Interviewer: A phenylalanine in a target loop draws contacts from several parts of the binder. The target is the fluoroacetyl-CoA-specific thioesterase-like domain-containing protein of Copranaerobaculum intestinale.

Target sequence: MEFTVADFMSAKQVGSGDADVLATPIMIAWMENAAKHALQPFLEAGETTVGIHVDCSHDAASPIGINVKVTAVVKEVHRRIITFDVYAEDAKGPIGRGTHERAVVLSDRFMRKAAERSL

Starting minibinder, 91 residues: MVIRVSPESDQPRALALFRRLSRRNRLRALRELVRLAREVPPRPRDPYELEFRRDRRSRGGVATVYIRSGGRERVFEFRVRGDRFRFRRLQ

Co-folded model of the target and the binder:
């Protein structure tokens, strides 16, 4: 998947740092987005995936306006847990990499369980 | 994993075979697909390209699956009967 670094995605605007470069949490959100889309064809109505783990490095700074390619590759499937290798790169090379885990859940059941935390 | 739709493929009907399975066995089928794909590519970060083609003579129980990665291709028969599945190598 490809993304362009917008002004509101910078560390400065997000509040995760002082620099006008791609914020780490935004790069992570892109990695999650790529992983979610990779699984979508195998899900039926009422199913979704939820992110449960991220372990990645942000190895290069990306200025506003550059294009970033994000790739999620399924590494392992164990029960309802799917593990990905995740990569981000720009025209000059790698900018981040790591692993991500997602769980396949029933949307309604998941939301009912989450709502119990408000009680 | 990347799924590419071919103009000649009946991908919606072929992918519907996965949805006939219970969630448990659908995830087992996905695990088997990943295992089969990873036997082909030399590197773990290479994306897999999957193409599903329906056997038009089948009443919805069989599809041909093309797994492409690293310049290689493997071809499998994917068969679903009830809540059971099988992959059988064709090429």
């Amino acid at each position: 998947m490809e993304f362009t670094v917008a002004d509101f995605m910078s560390a400065k605007q997000v509040g995760s740092g002082d620099a006008d470069v791609l914020a780490t949490p935004i790069m992570i959100a892109w990695m999650e987005n790529a992983a979610k889309h990779a699984l979508q064809p195998f899900l039926e109505a009422g199913e979704t995936t939820v992110g449960i783990h991220v372990d990645c490095s942000h190895d290069a700074a990306s200025p506003i306006g550059i294009n970033v390619k994000v790739t999620a590759v399924v590494k392992e499937v164990h029960r309802r847990i799917i593990t990905f290798d995740v990569y981000a790169e720009d025209a000059k090379g790698p900018i981040g990499r790591g692993t991500h885990e997602r769980a396949v859940v029933l949307s309604d059941r998941f939301m009912r369980k989450a709502a119990e935390r408000s009680l | 994993m990347v799924i590419r739709v071919s103009p000649e493929s009946d991908q919606p009907r072929a992918l519907a075979l996965f949805r006939r399975l219970s969630r448990r066995n659908r995830l087992r089928a996905l695990r088997e697909l990943v295992r089969l794909a990873r036997e082909v590519p030399p590197r773990p970060r290479d994306p897999y390209e999957l193409e599903f083609r329906r056997d038009r003579r089948s009443r919805g129980g069989v599809a041909t699956v093309y797994i492409r990665s690293g310049g290689r291709e493997r071809v499998f028969e994917f068969r679903v009967r009830g809540d059971r599945f099988r992959f059988r190598r064709l090429q």

How do they meet?

Designer: That phenylalanine is target F42, and binder M1, I3, F18, L30 and L33 gather around it. Nearby, binder R26 forms salt bridges with target E44 and E47. All structures and binding changes here are computational predictions, not observations. Mutations are always in the binder, and each mutant is compared with the parent, the best design so far.

Interviewer: Does F18->Y with V34->F improve binding, or is it a liability?

Designer: It's a predicted liability. In the parent, F18 rests against target F42, and V34 against target V74. The mutant cannot be placed reliably on the target. Both side chains grow, so crowding is plausible, but either could be responsible.

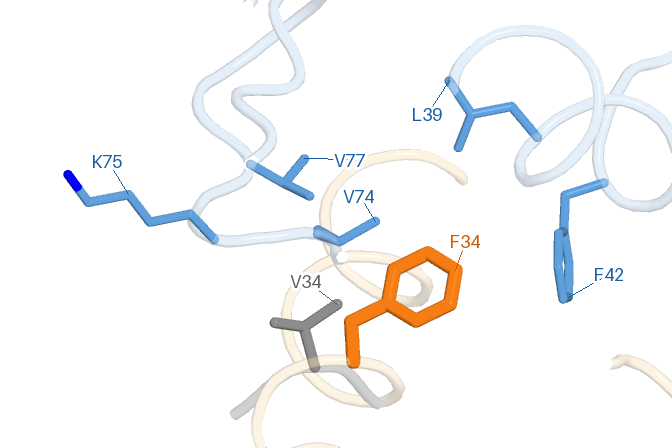
V34->F near target F42, V74 and V77, with the old side chain gray, the new one orange and target residues blue. The close-ups each come from a single predicted structure, whose polar contacts are dashed; only those that persist from model to model count as bonds in the text.

Interviewer: What happens to binding with R19->L, D46->F and L50->K?

Designer: It likely goes down, and the model finds no dependable pose. Binder R19 hydrogen-bonds to the backbone of target P41, which a leucine side chain cannot do. L50->K may also put charge near target F42, while D46 has no regular partner to lose. The effects can't be separated.

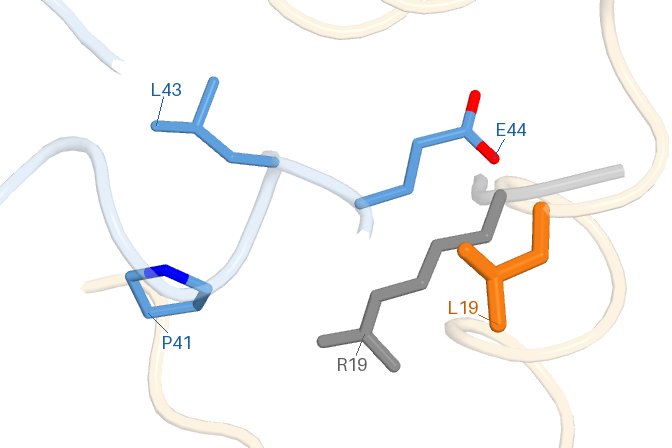
R19->L overlaid on the parent's pose, beside target P41, L43 and E44.

Interviewer: I'm deciding whether to order the I3->L, R23->M mutant. Does it bind better or worse than the parent?

Designer: Better; predicted binding improves, and it becomes the parent. L3 keeps isoleucine's contacts with target P41 and F42. In the binder's second helix, M23 retains target V104 and adds E47 and L106. A flexible, nonpolar side chain may suit that partly hydrophobic patch, though neither mutation is tested alone.

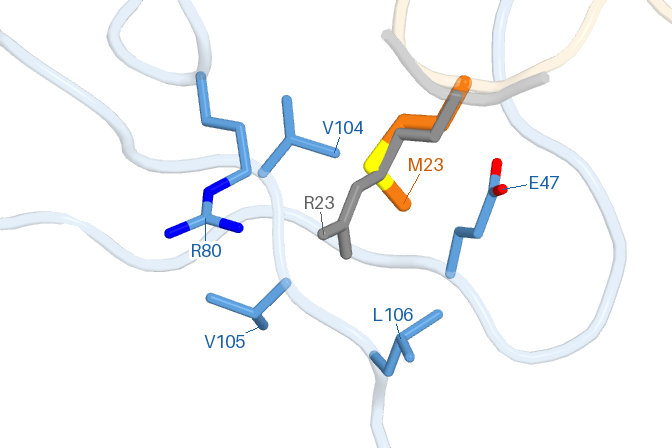
R23->M with target E47, V104 and L106.

Interviewer: Do you think V2->L, R26->M and L30->F push affinity up or down?

Designer: Sharply down, the model says, with no trustworthy pose. Methionine cannot replace R26's salt bridges to target E44 and E47, and phenylalanine may overfill L30's place against target F42 and V77. Binder V2 only grazes the target, making it a weaker suspect.

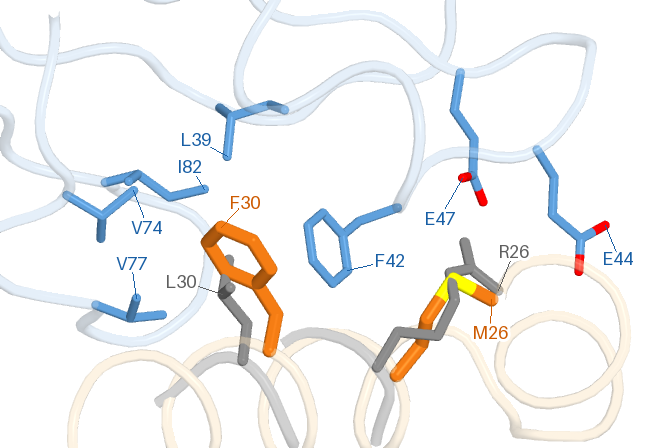
L30->F and R26->M overlaid on the parent's pose, near target F42, E44, E47 and V77.

Interviewer: Should I prioritize a mutant with L30->Q, L33->T and V34->I?

Designer: No; predicted binding falls steeply, and its placement is uncertain. These second-helix residues face hydrophobic side chains: L30 meets target F42 and V77, L33 brushes F42, and V34 meets target V74. Making that face more polar probably hurts, though the larger isoleucine could contribute.

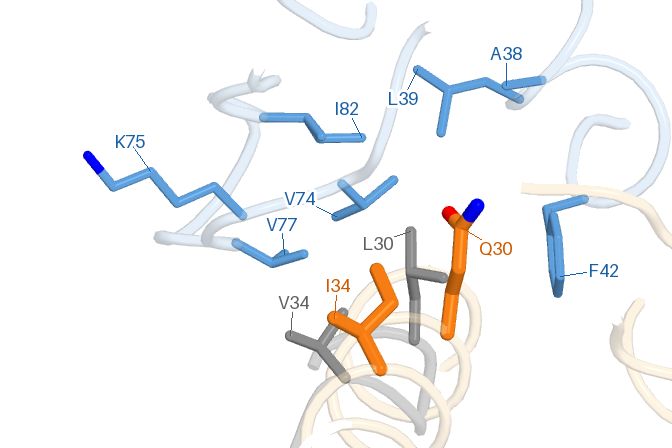
L30->Q and V34->I overlaid on the parent's pose, near target F42, V74 and V77.

Interviewer: Are V2->M, L27->E and L33->E an improvement or a liability?

Designer: A severe liability in the prediction, which settles on no clear complex. L27 lies against target R80, while V2 and L33 make only glancing contact. Glutamate beside arginine might look attractive, but it sacrifices leucine's nonpolar packing, and a charge near target F42 could be costly too.

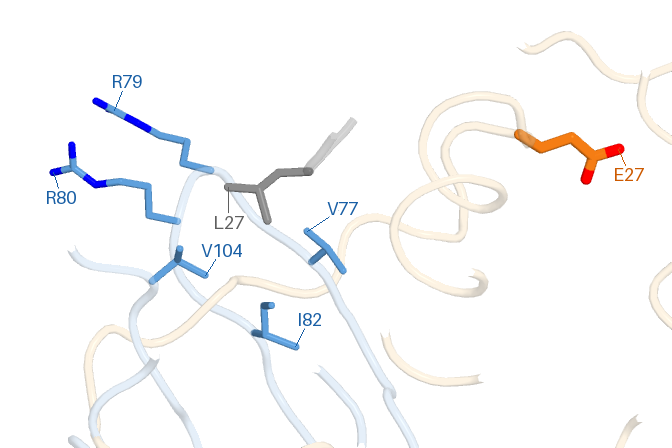
L27->E overlaid on the parent's pose, near target R79, R80 and V104.

Interviewer: What happens to binding with F18->Y alone?

Designer: It's predicted to go up, so Y18 is carried forward. The ring, in the binder's first helix, still meets target F42. Binder R19 gains a salt bridge to target E44, while R26 loses that bridge and its hydrogen bond to the F42 backbone. No contact explains what the hydroxyl adds. V34->F now looks the likelier culprit in the first mutant, although the parent differs.

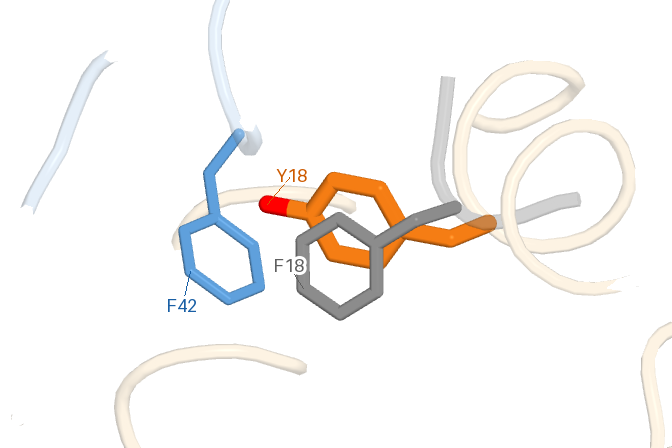
F18->Y beside target F42.

Interviewer: If I order F52->D, should I expect better or worse binding?

Designer: Far worse, by the prediction. F52, on the binder's second strand, lies against target F42. Aspartate holds no lasting contact, and binder R45 also loses target Y87. Replacing an aromatic ring with a short, charged group probably strips away part of F42's hydrophobic cover and may disturb the binder's fold.

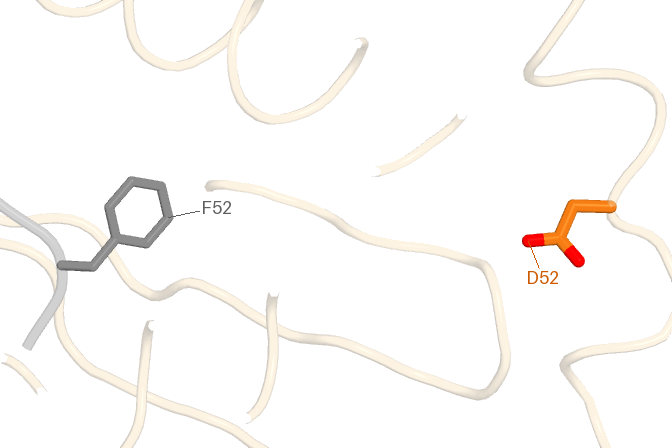
F52->D, with the parent overlaid on the mutant's pose.

Interviewer: I'd welcome your opinion on whether R26->Q pushes affinity up or down.

Designer: Down, by a large computed margin, leaving no reliable pose. The parent's R26 lies along target E44 and forms a salt bridge with target E47. Glutamine is polar but shorter and neutral, so this single mutation suggests that arginine's charge and reach matter.

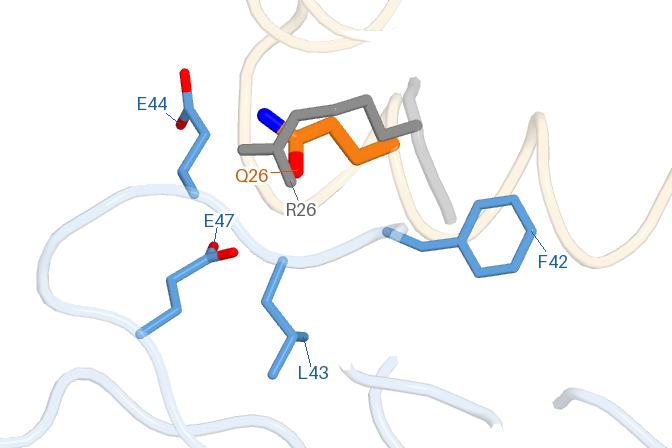
R26->Q with target F42, E44 and E47.

Interviewer: Should L3->Y, L27->I and P47->T together be a priority?

Designer: No; modelled binding falls. Y3 keeps target P41, I27 keeps target R80 and adds V104, and T47 reaches target V73. The added contacts don't explain the decline.

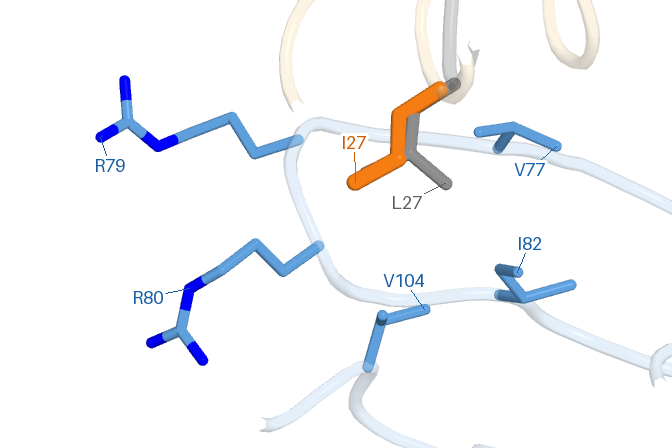
L27->I near target R80, I82 and V104.

Interviewer: Does combining R19->W, M23->F and P44->I help binding or hurt it?

Designer: It's predicted to hurt. W19 spreads across target F42, L43 and E44 but gives up arginine's hydrogen bond to target P41 and salt bridge to E44. F23 trades target L106 for R80 and V104, and binder position 44 stays unengaged. The rings may not repay the interactions they displace.

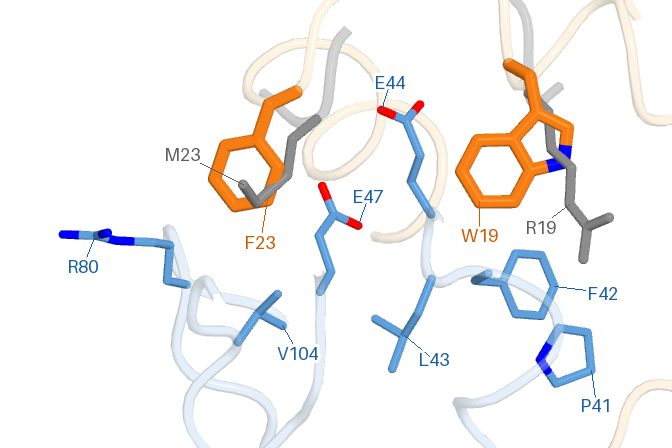
R19->W and M23->F with target P41, E44, E47 and V104.

Interviewer: Where does binding go with L3->A, Y18->F and D46->A?

Designer: Likely down, according to the model. A3 loses leucine's contact with target P41 and only skims target A38, perhaps because it is too short. F18 still meets target F42, but the salt bridge to target E44 passes from binder R19 back to R26. Binder position 46 has no stable partner either way.

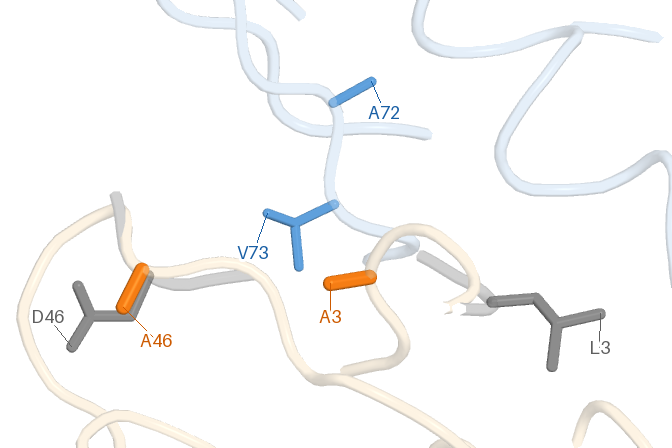
L3->A and D46->A near target A72 and V73, with the parent overlaid on the mutant's pose.

Interviewer: I'm considering R45->G. Is it better or worse than the parent?

Designer: Better; computed binding improves, and G45 stays. This binder loop gives up packing against target Y87 and a salt bridge to target E89, keeping only light contact. In exchange, binder M1 regains a backbone-to-backbone hydrogen bond with target A72, and binder Y48 bonds to the backbone of target V74. A small, flexible residue may let the binder settle against that strand.

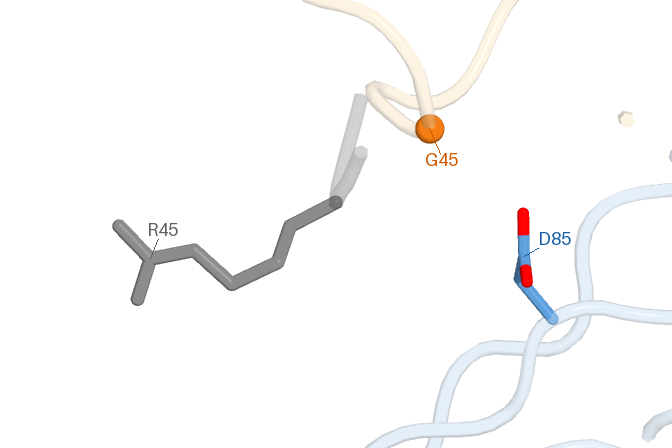
R45->G near target D85, with the parent overlaid on the mutant's pose.

Interviewer: Which way do Y18->F, D46->A and F78->L move affinity?

Designer: Down, in the model. F18 keeps target F42, A46 loses faint contact with target V73 and Y87, and binder position 78 remains off the interface. Binder R26 and R38 gain hydrogen bonds to the target backbone, but M1 slips off target F42 and L15 off target P41. That lost packing may outweigh the new bonds.

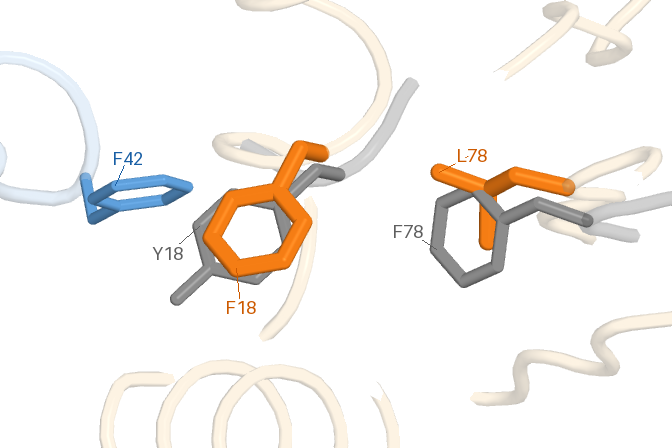
Y18->F and F78->L, with target F42.

Interviewer: Should I prioritize P41->Q, R54->Y and S58->A when choosing binders to make?

Designer: Yes; predicted binding rises, and all three join the parent. Binder Q41 now brushes target V73, and binder R38 gains a hydrogen bond to the backbone of target K75. Positions 54 and 58 hold no persistent contact before or after. Removing proline might relax the binder's loop, but no single mutation can take the credit.

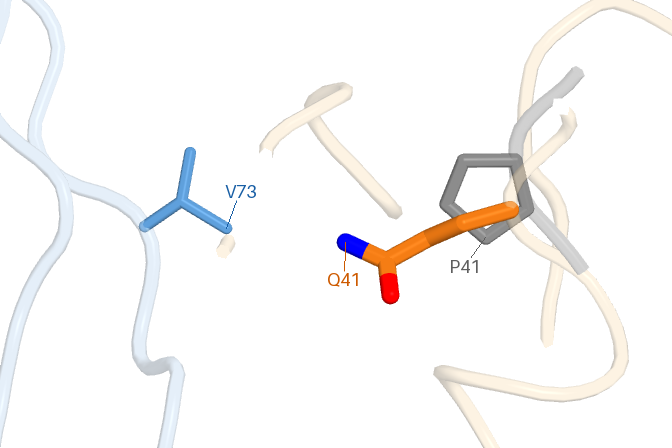
Binder P41->Q beside target V73.

Interviewer: Does F78->L alone improve binding, or is it a liability?

Designer: Neither; it's predicted to be neutral, so the parent stands. This fourth-strand position doesn't engage the target, and new hydrogen bonds from binder R26 to target F42 and binder G45 to target Y87 bring no clear benefit. That points suspicion for the earlier combination toward Y18->F or D46->A.

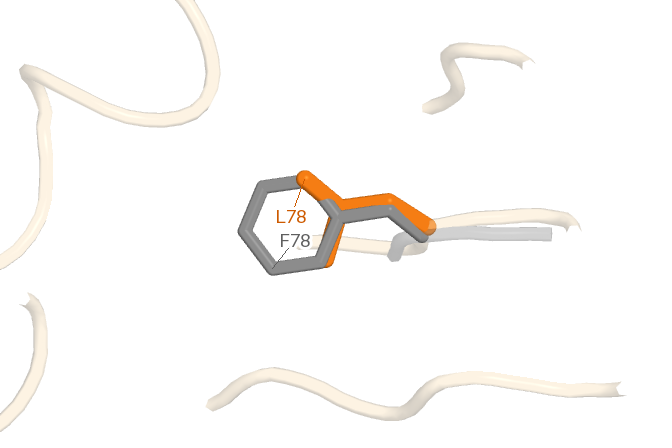
Close-up of F78->L in the binder.

Interviewer: What happens to binding with E8->N and R43->S?

Designer: It's expected to stay put, and neither is kept. Both remove charges from binder loops, at positions with no sustained target contact before or after.

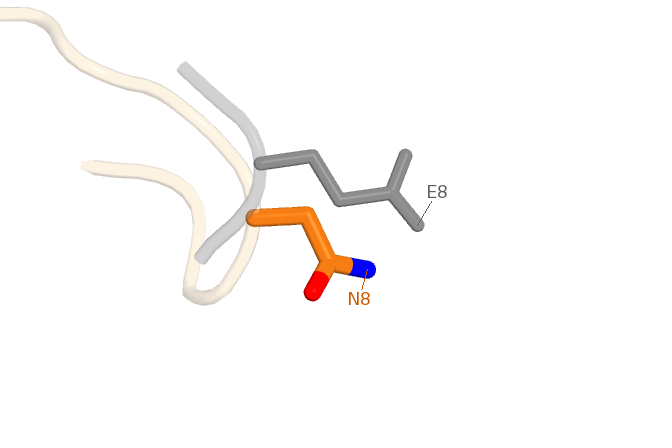
Close-up of E8->N in the binder.

Interviewer: Would a V2->T mutant bind better or worse than the parent?

Designer: Neither; predicted binding is about the same, and V2 remains. Although its neighbours M1 and L3 touch the target, neither valine nor the similarly shaped threonine does so consistently.

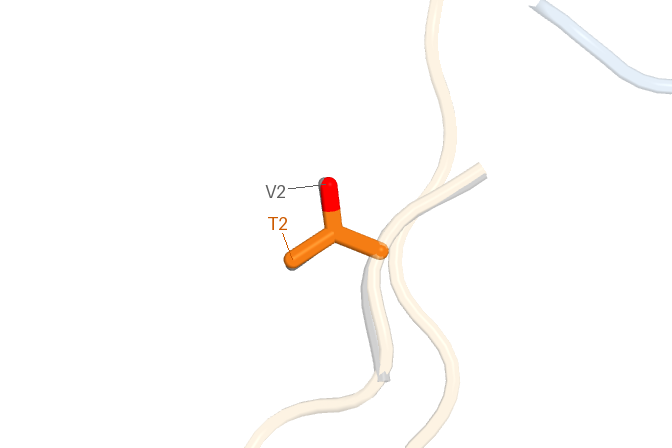
Close-up of V2->T in the binder.

Interviewer: In your opinion, do L30->H and V34->P push affinity up or down?

Designer: Far down in the prediction, with no credible bound arrangement. The parent's L30 covers target F42 and V77, and V34 covers target V74 and K75. Histidine brings a polar ring to a hydrophobic patch, while proline lacks the backbone hydrogen that helical bonding needs. Either could disrupt this face.

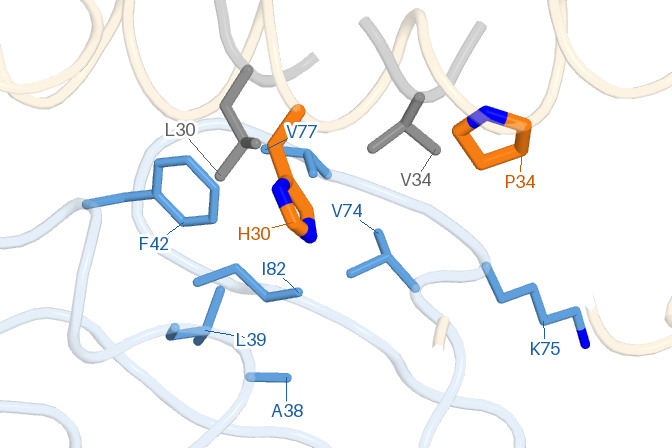
L30->H and V34->P overlaid on the parent's pose, near target F42, V74, K75 and V77.

Interviewer: Which design comes out best overall?

Designer: The one carrying I3->L, F18->Y, R23->M, P41->Q, R45->G, R54->Y and S58->A. It is predicted to bind far better than the start, with a confidently modelled interface.

Its sequence: MVLRVSPESDQPRALALYRRLSMRNRLRALRELVRLAREVQPRPGDPYELEFRYDRRARGGVATVYIRSGGRERVFEFRVRGDRFRFRRLQ

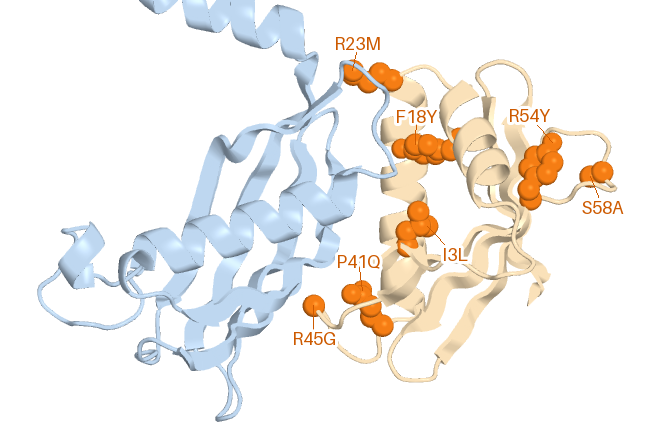
The final complex, with the target pale blue, the binder pale orange and side chains that differ from the start as orange spheres.

Interviewer: So what does this target want from a binder?

Designer: The predictions favor a hydrophobic surround for target F42, built from binder M1, Y18, L30 and F52. Single mutations support tyrosine over phenylalanine at 18, phenylalanine over aspartate at 52, and arginine at 26, facing target E44 and E47. Evidence from combined mutations is less direct, but favors moderately sized nonpolar side chains: L3 on target P41, M23 on target V104 and L106, L27 on target R80, and L30 and V34 along target V77 and V74.

They also favor hydrogen bonds to the target's backbone, from binder M1, R19, R38 and Y48, with glycine in the loop at 45. The changes to avoid are neutralizing R26, putting charge near target F42, and adding polar groups, bulky rings or proline to the nonpolar face of the binder's second helix.